Designing a nanobody against phosphoribosyl-ATP pyrophosphatase

The target is phosphoribosyl-ATP pyrophosphatase from Saccharophagus degradans.

Target sequence: MTSTLDVSKVLGLLDQVLAERKASGDPEASYVAQLHHKGLNKILEKVGEEATETILAAKDAERSGNTDLLVCETADLLFHAMVMLSHLGSNTDAVMAELARRFDLSGLEEKASRK

Starting nanobody, numbered sequentially: AVQLQASGGGFVQPGGSLRLSCAASGFTFSIGDIGWFRQAPGKEREFVSAIDDDGDYTYYADSVKGRFTISRDNSKNTVYLQMNSLRAEDTATYYCARRFPGVGIRPGNERYYRVWGQGTQVTVSS

Here is the predicted structure of the unmutated complex.
Amino acid sequence: MTSTLDVSKVLGLLDQVLAERKASGDPEASYVAQLHHKGLNKILEKVGEEATETILAAKDAERSGNTDLLVCETADLLFHAMVMLSHLGSNTDAVMAELARRFDLSGLEEKASRK
Amino acid sequence: AVQLQASGGGFVQPGGSLRLSCAASGFTFSIGDIGWFRQAPGKEREFVSAIDDDGDYTYYADSVKGRFTISRDNSKNTVYLQMNSLRAEDTATYYCARRFPGVGIRPGNERYYRVWGQGTQVTVSS
Repeated sequence: MTSTLDVSKVLGLLDQVLAERKASGDPEASYVAQLHHKGLNKILEKVGEEATETILAAKDAERSGNTDLLVCETADLLFHAMVMLSHLGSNTDAVMAELARRFDLSGLEEKASRK
Repeated sequence: AVQLQASGGGFVQPGGSLRLSCAASGFTFSIGDIGWFRQAPGKEREFVSAIDDDGDYTYYADSVKGRFTISRDNSKNTVYLQMNSLRAEDTATYYCARRFPGVGIRPGNERYYRVWGQGTQVTVSS
């Protein structure tokens, strides 16, 4: 089945779902609730594991030319980073705002250097 | 690339037992959340059992509850499926797969599984 979800809205929608599942708290029905129930140290462990798996998948992709697994591991890493943010009371919107600020600053610095 | 390998299948009489294993070929930090599925000839693949990466949450199809037990030994990075009181209808090729993280838990929905390995044949006959 092909997803009908607008790709440009995925992070925002996922942020909403992560917040809802944090509040609902049924670990039998929600992986996100399981992670929040297990606590911050477990979430941090997953972030570290997925970062390592992503690195290994990148080296494999360099040799094979196939990035399918690398995409999957990168998605796993991002997902757990989003859960980490949610657990600590933040969200992906805050991260995107920071990245946008850095992008705007880079543009201003480039213009200032042209003379 | 890392693949999962299911092993431990064989021939057994009705009422007998087998223990299946699921382990990684190659290096991985953890094999993660694992699901077992089975497929008999001419039938669709069906869910059997699943376990989270710590072993805290386990799930079973109704048809195997009370007869099958899923477990893991993380020091060996291996998941086990202990199958007791086997019946002719348990005859199938058994597969293990790694579940990728997502919002919900639908352990029987194979769309949430990747890193499928080759299966192991279980045959229950008198």

The structures and outcomes here are computed rather than measured, so read every effect on binding as a prediction.

The first variant carries the binder mutations D52S, G104A and R114G, and it ranks lower than the starting design. Originally, D52 in CDR2 forms a salt bridge with target K38, while in CDR3, G104 grazes target R21 and A29 to Y31, and R114 rests against target C72. Serine gives up the charge that suits K38, a possible cost, but the variant cannot be placed reliably on the target.

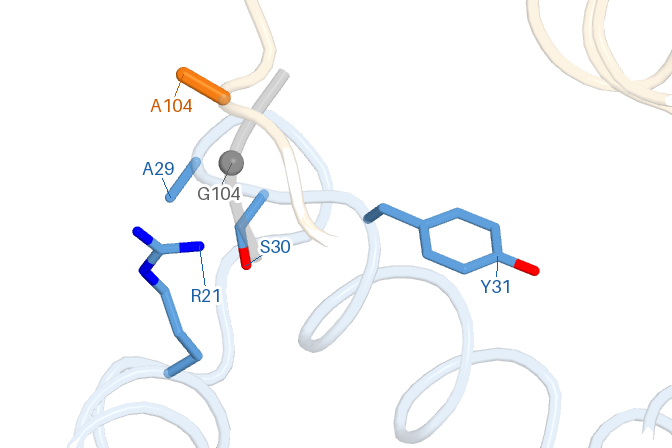
G104A near target R21, A29, S30 and Y31, with the old side chain gray, the new one orange and target residues blue. Each close-up shows one of several predicted models, with close polar atoms joined by dashes; the text follows the consensus of the predictions, so the two can differ.

With D53E, Y57I and R111Y, predicted affinity is lower. In the starting CDR2, D53 pairs with target K38, K42 and K46, and Y57 lies against target P27, E28, Q34 and K38. Binder R111 has no lasting contact. Losing the broad aromatic ring may matter, though no dependable model of the new complex shows which mutation is responsible.

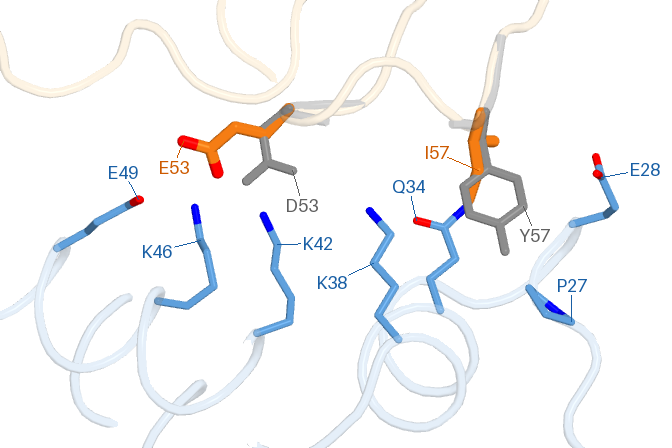
Y57I and D53E laid onto the earlier pose, near target P27, Q34, K38, K42 and K46.

Combining F29Y, S30R and R114V leaves the ranking about the same, so the starting design remains the running best. In CDR1, R30 gains salt bridges to target E45 and E49 but approaches the positive K42. Binder Y29 touches target T52 in place of E49 and E53, and V114 only skims target L69 and C72. The gains and losses may cancel.

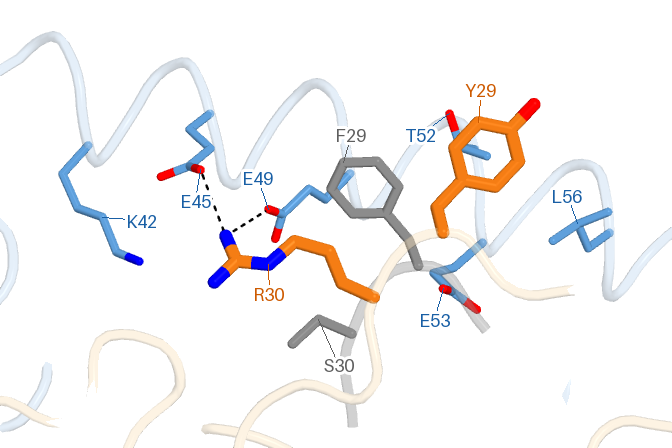
F29Y and S30R beside target K42, E45, E49, T52 and E53.

The variant with D52S, P101N and R114F scores far below the running best. Binder P101, in CDR3, normally nestles against target Y31, D76, F79 and H80. A polar asparagine may suit that largely aromatic patch poorly, and the bridge from binder D52 is again removed. Both explanations are tentative because the variant's placement is uncertain.

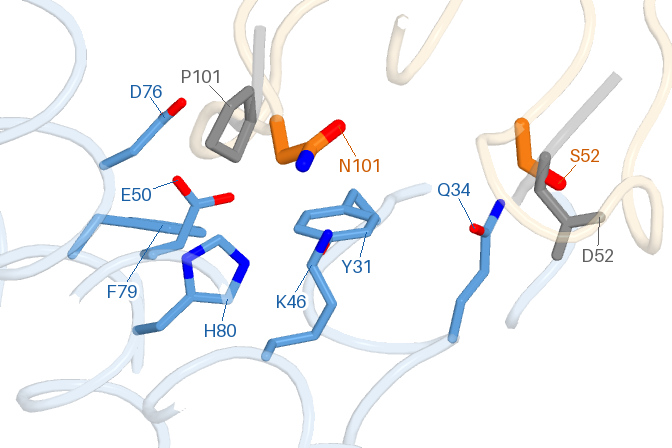
P101N and D52S with target Y31, Q34, D76, F79 and H80.

D53E together with P101H is predicted to stabilize the complex, and this variant becomes the running best. Binder H101 keeps proline's neighbors and adds hydrogen bonding to target D76. The longer binder E53 loses target K38 but still bridges to K42 and K46, and now lies along K46. Either mutation could supply the gain.

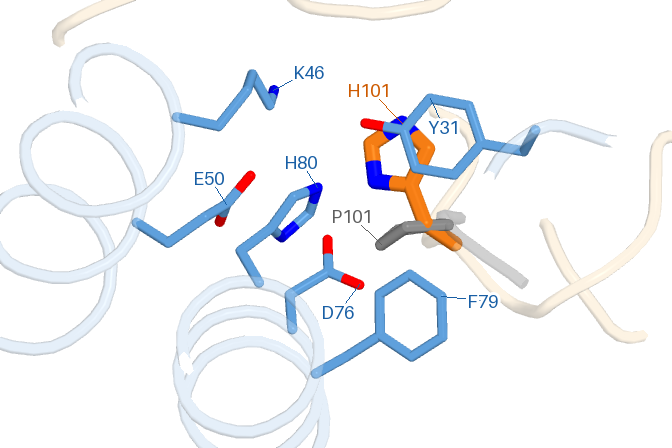
P101H among target Y31, D76, F79 and H80.

Next come H101P, G104F and I105D, which rank higher and are carried forward with D53E. Binder I105 lay against target A29 to Y31 and Q34, whereas D105 forms a salt bridge with target R21. The backbone of binder V103 also gains a hydrogen bond to R21, while F104 makes only glancing contact. Engaging this arginine plausibly outweighs the hydrogen bonds to target D76 lost on restoring proline.

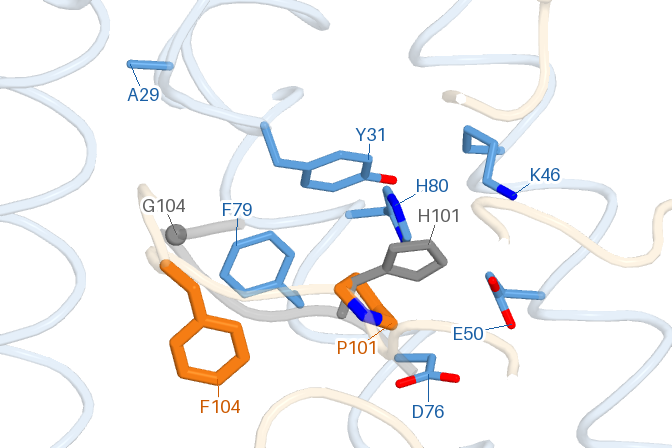
H101P and G104F near target A29, Y31, D76, F79 and H80.

Predicted affinity is essentially unchanged by Y57F with P101H, and neither is kept. The binder shifts, with F57 leaving target P27 and E28 for Y31, L35, K38 and K42. Binder H101 hydrogen-bonds to target D76 through its backbone, and binder D52 switches from target K38 to K42. This looks like an exchange of comparable contacts.

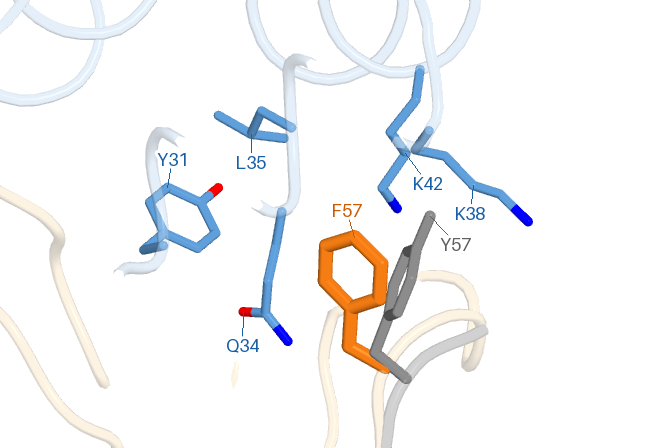
Y57F with the old binder laid onto the new pose, near target Y31, Q34, L35, K38 and K42.

A variant bearing F27E, F29M and D105K is predicted to bind much more weakly. The CDR1 phenylalanines covered target L56, E49 and T52, and their replacements hardly reach the target. Binder K105 finds target A29 to Y31 and Q34, but its positive charge cannot pair with R21. Lost packing and the lost salt bridge may both contribute.

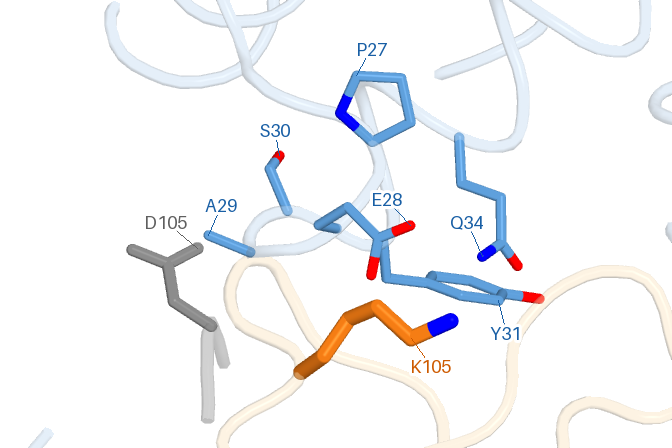
D105K with the old binder laid onto the new pose, near target A29, S30, Y31 and Q34.

D56Q, Y57R and Y59R together rank far lower. In the running best, D56 only brushes target K38, but the tyrosines cover target P27, E28 and Q34, with Y59 hydrogen-bonding to Q34 and the E28 backbone. The variant has no reliable placement. Its arginines may sacrifice ring packing while bringing positive charge toward the target's lysines.

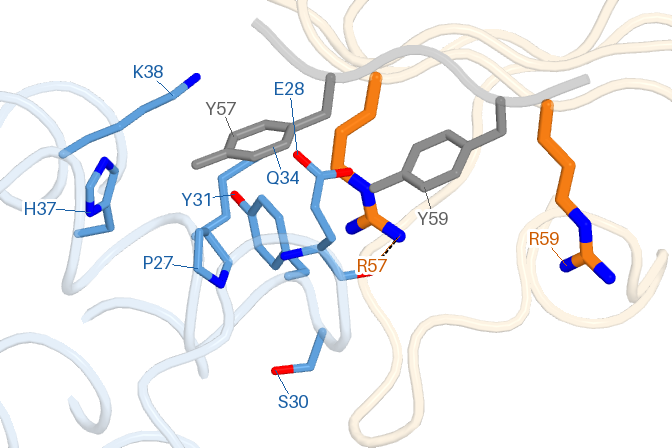
Y57R and Y59R beside target P27, E28, Q34 and K38.

The pair P101R and G102Y is predicted to destabilize the complex. Binder Y102 reaches target L14 and F79, and R101 keeps target Y31 and hydrogen-bonds to Q34. However, R101 abandons target D76, F79 and H80, and binder Y57 loses target P27 and E28. The larger side chains seem to disturb more than they add.

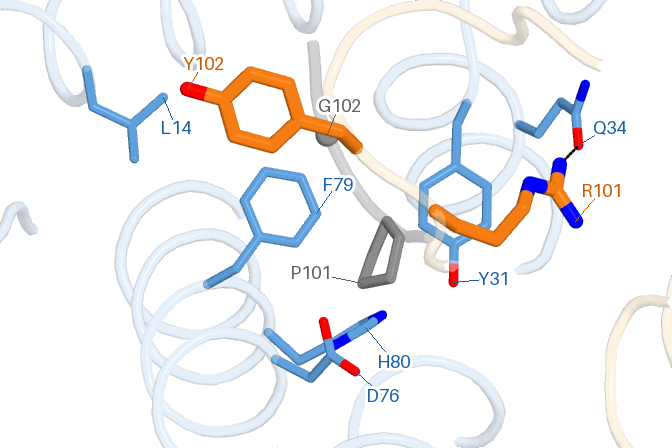
P101R and G102Y with target L14, Y31, Q34, D76, F79 and H80.

D54E with R106S scores below the running best. Binder E54 preserves the salt bridges to target K38 and K42 and now leans on K42, but neighboring binder E53 loses its packing against K42 and K46. Binder S106 gives up a faint contact with target A29. The longer acid may crowd its neighbor, although its effect is not isolated.

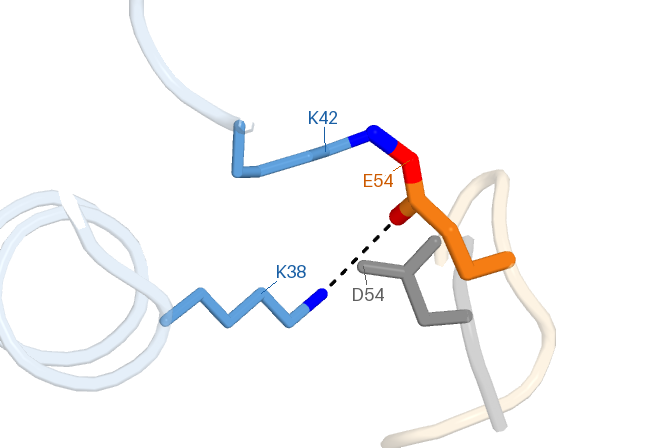
D54E beside target K38 and K42.

Predicted affinity is lower with G102I and F104R. Binder I102, like the glycine, scarcely meets target Y31 and F79, and R104 finds no stable partner. Meanwhile the salt bridge from binder D105 to target R21 disappears, and binder R98 comes close to the like-charged target K46. These indirect changes may explain the result.

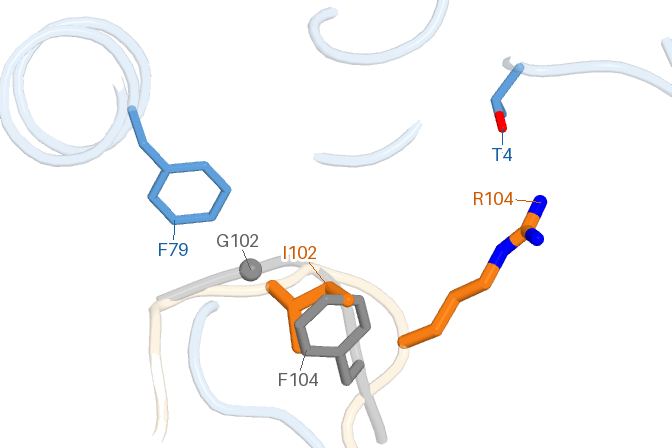
F104R and G102I with target T4 and F79.

Introducing D52E and P101L gives a variant that ranks far lower. The binder shifts, and E52 hydrogen-bonds to target Q34 instead of pairing with K38. Binder L101 retains target Y31 and F79 but loses H80, and binder E53 loses its bridge to target K42. Even with charge preserved, side-chain length may matter here, though leucine could also drive the shift.

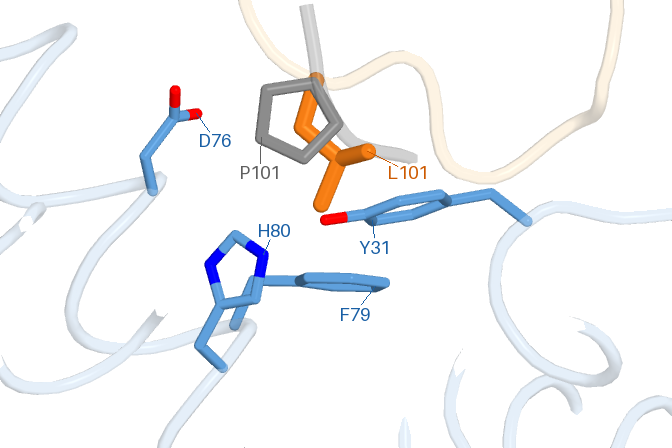
P101L among target Y31, D76, F79 and H80.

With F29R and R106M, the binder is predicted to bind more tightly and becomes the running best. Where F29 rested on target E49 and T52, R29 forms salt bridges with target E49, E50 and E53, a natural match for a long, positive side chain. Binder R106 only grazed target A29, whereas M106 lies along target A29, S30 and Y31 and makes a backbone hydrogen bond with A29. Either mutation, or both, may account for the gain.

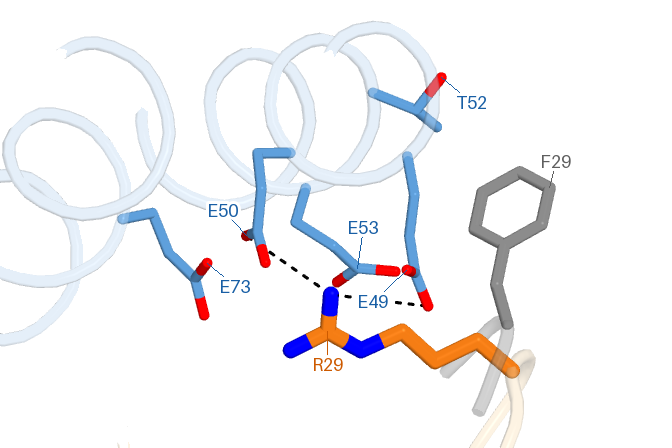
F29R near target E49, E50, T52 and E53.

S30N, D52Q and Y57W are together predicted to destabilize the complex greatly. Binder N30 has no lasting contact, W57 trades target P27 for K38, and neutral Q52 meets target Y31 and Q34 instead of bridging to K38. The binder shifts, breaking the bridges from its R29 to target E50 and from its E53 to target K42. Disrupted charge pairing is a likely cause.

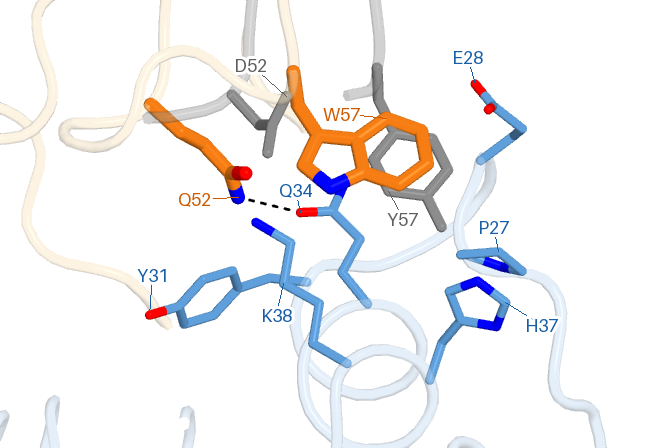
Y57W and D52Q beside target P27, E28, Y31, Q34 and K38.

The variant with S30N and V103D ranks lower. Binder V103 sits against target L14, V17 and F79. Aspartate gains a salt bridge to target R21 but loses L14 and F79, while binder N30 loses only a slight contact with target E49. This suggests that the hydrophobic patch prefers a nonpolar side chain, even with a charged partner nearby.

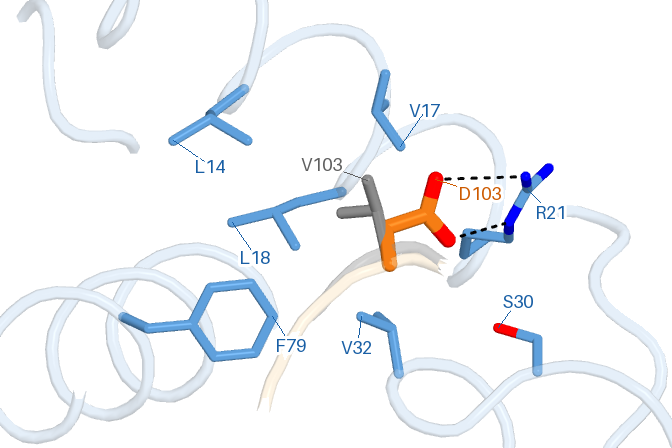
V103D among target L14, V17, R21 and F79.

The overall best design carries F29R, D53E, G104F, I105D and R106M. It ranks far higher than the start, and its interface is predicted with moderate confidence.

Final sequence: AVQLQASGGGFVQPGGSLRLSCAASGFTRSIGDIGWFRQAPGKEREFVSAIDEDGDYTYYADSVKGRFTISRDNSKNTVYLQMNSLRAEDTATYYCARRFPGVFDMPGNERYYRVWGQGTQVTVSS

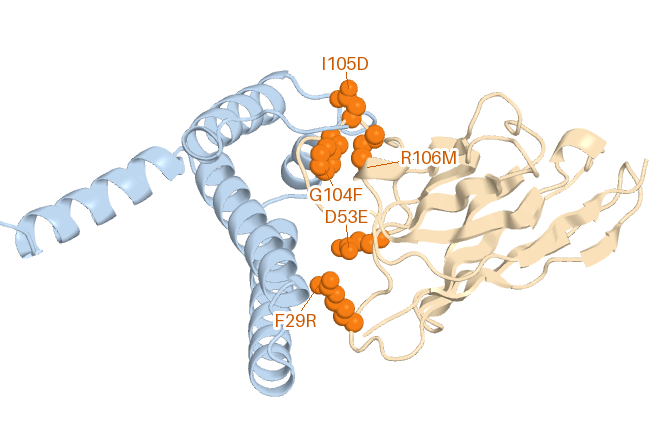
The whole final complex, with the target pale blue, the binder pale orange and side chains that differ from the start as orange spheres.

The predictions favor a binder that matches the target's charges patch by patch. That means arginine at binder position 29 for target E49, E50 and E53, the acidic run D52, E53 and D54 in CDR2 for target K38, K42 and K46, and aspartate at 105 for target R21. They also favor close packing: binder Y57 and Y59 around target E28 and Q34, proline or histidine at 101 against target Y31, F79 and H80, valine at 103 by target L14 and V17, and methionine at 106 along target A29 to Y31.

The predictions disfavor replacing binder D52, putting arginines at 57 and 59, placing asparagine, arginine or leucine at 101, enlarging G102, adding charge at 103 or 104, and reversing the charge at 105. Because every variant combines mutations, these preferences for individual positions remain inferences.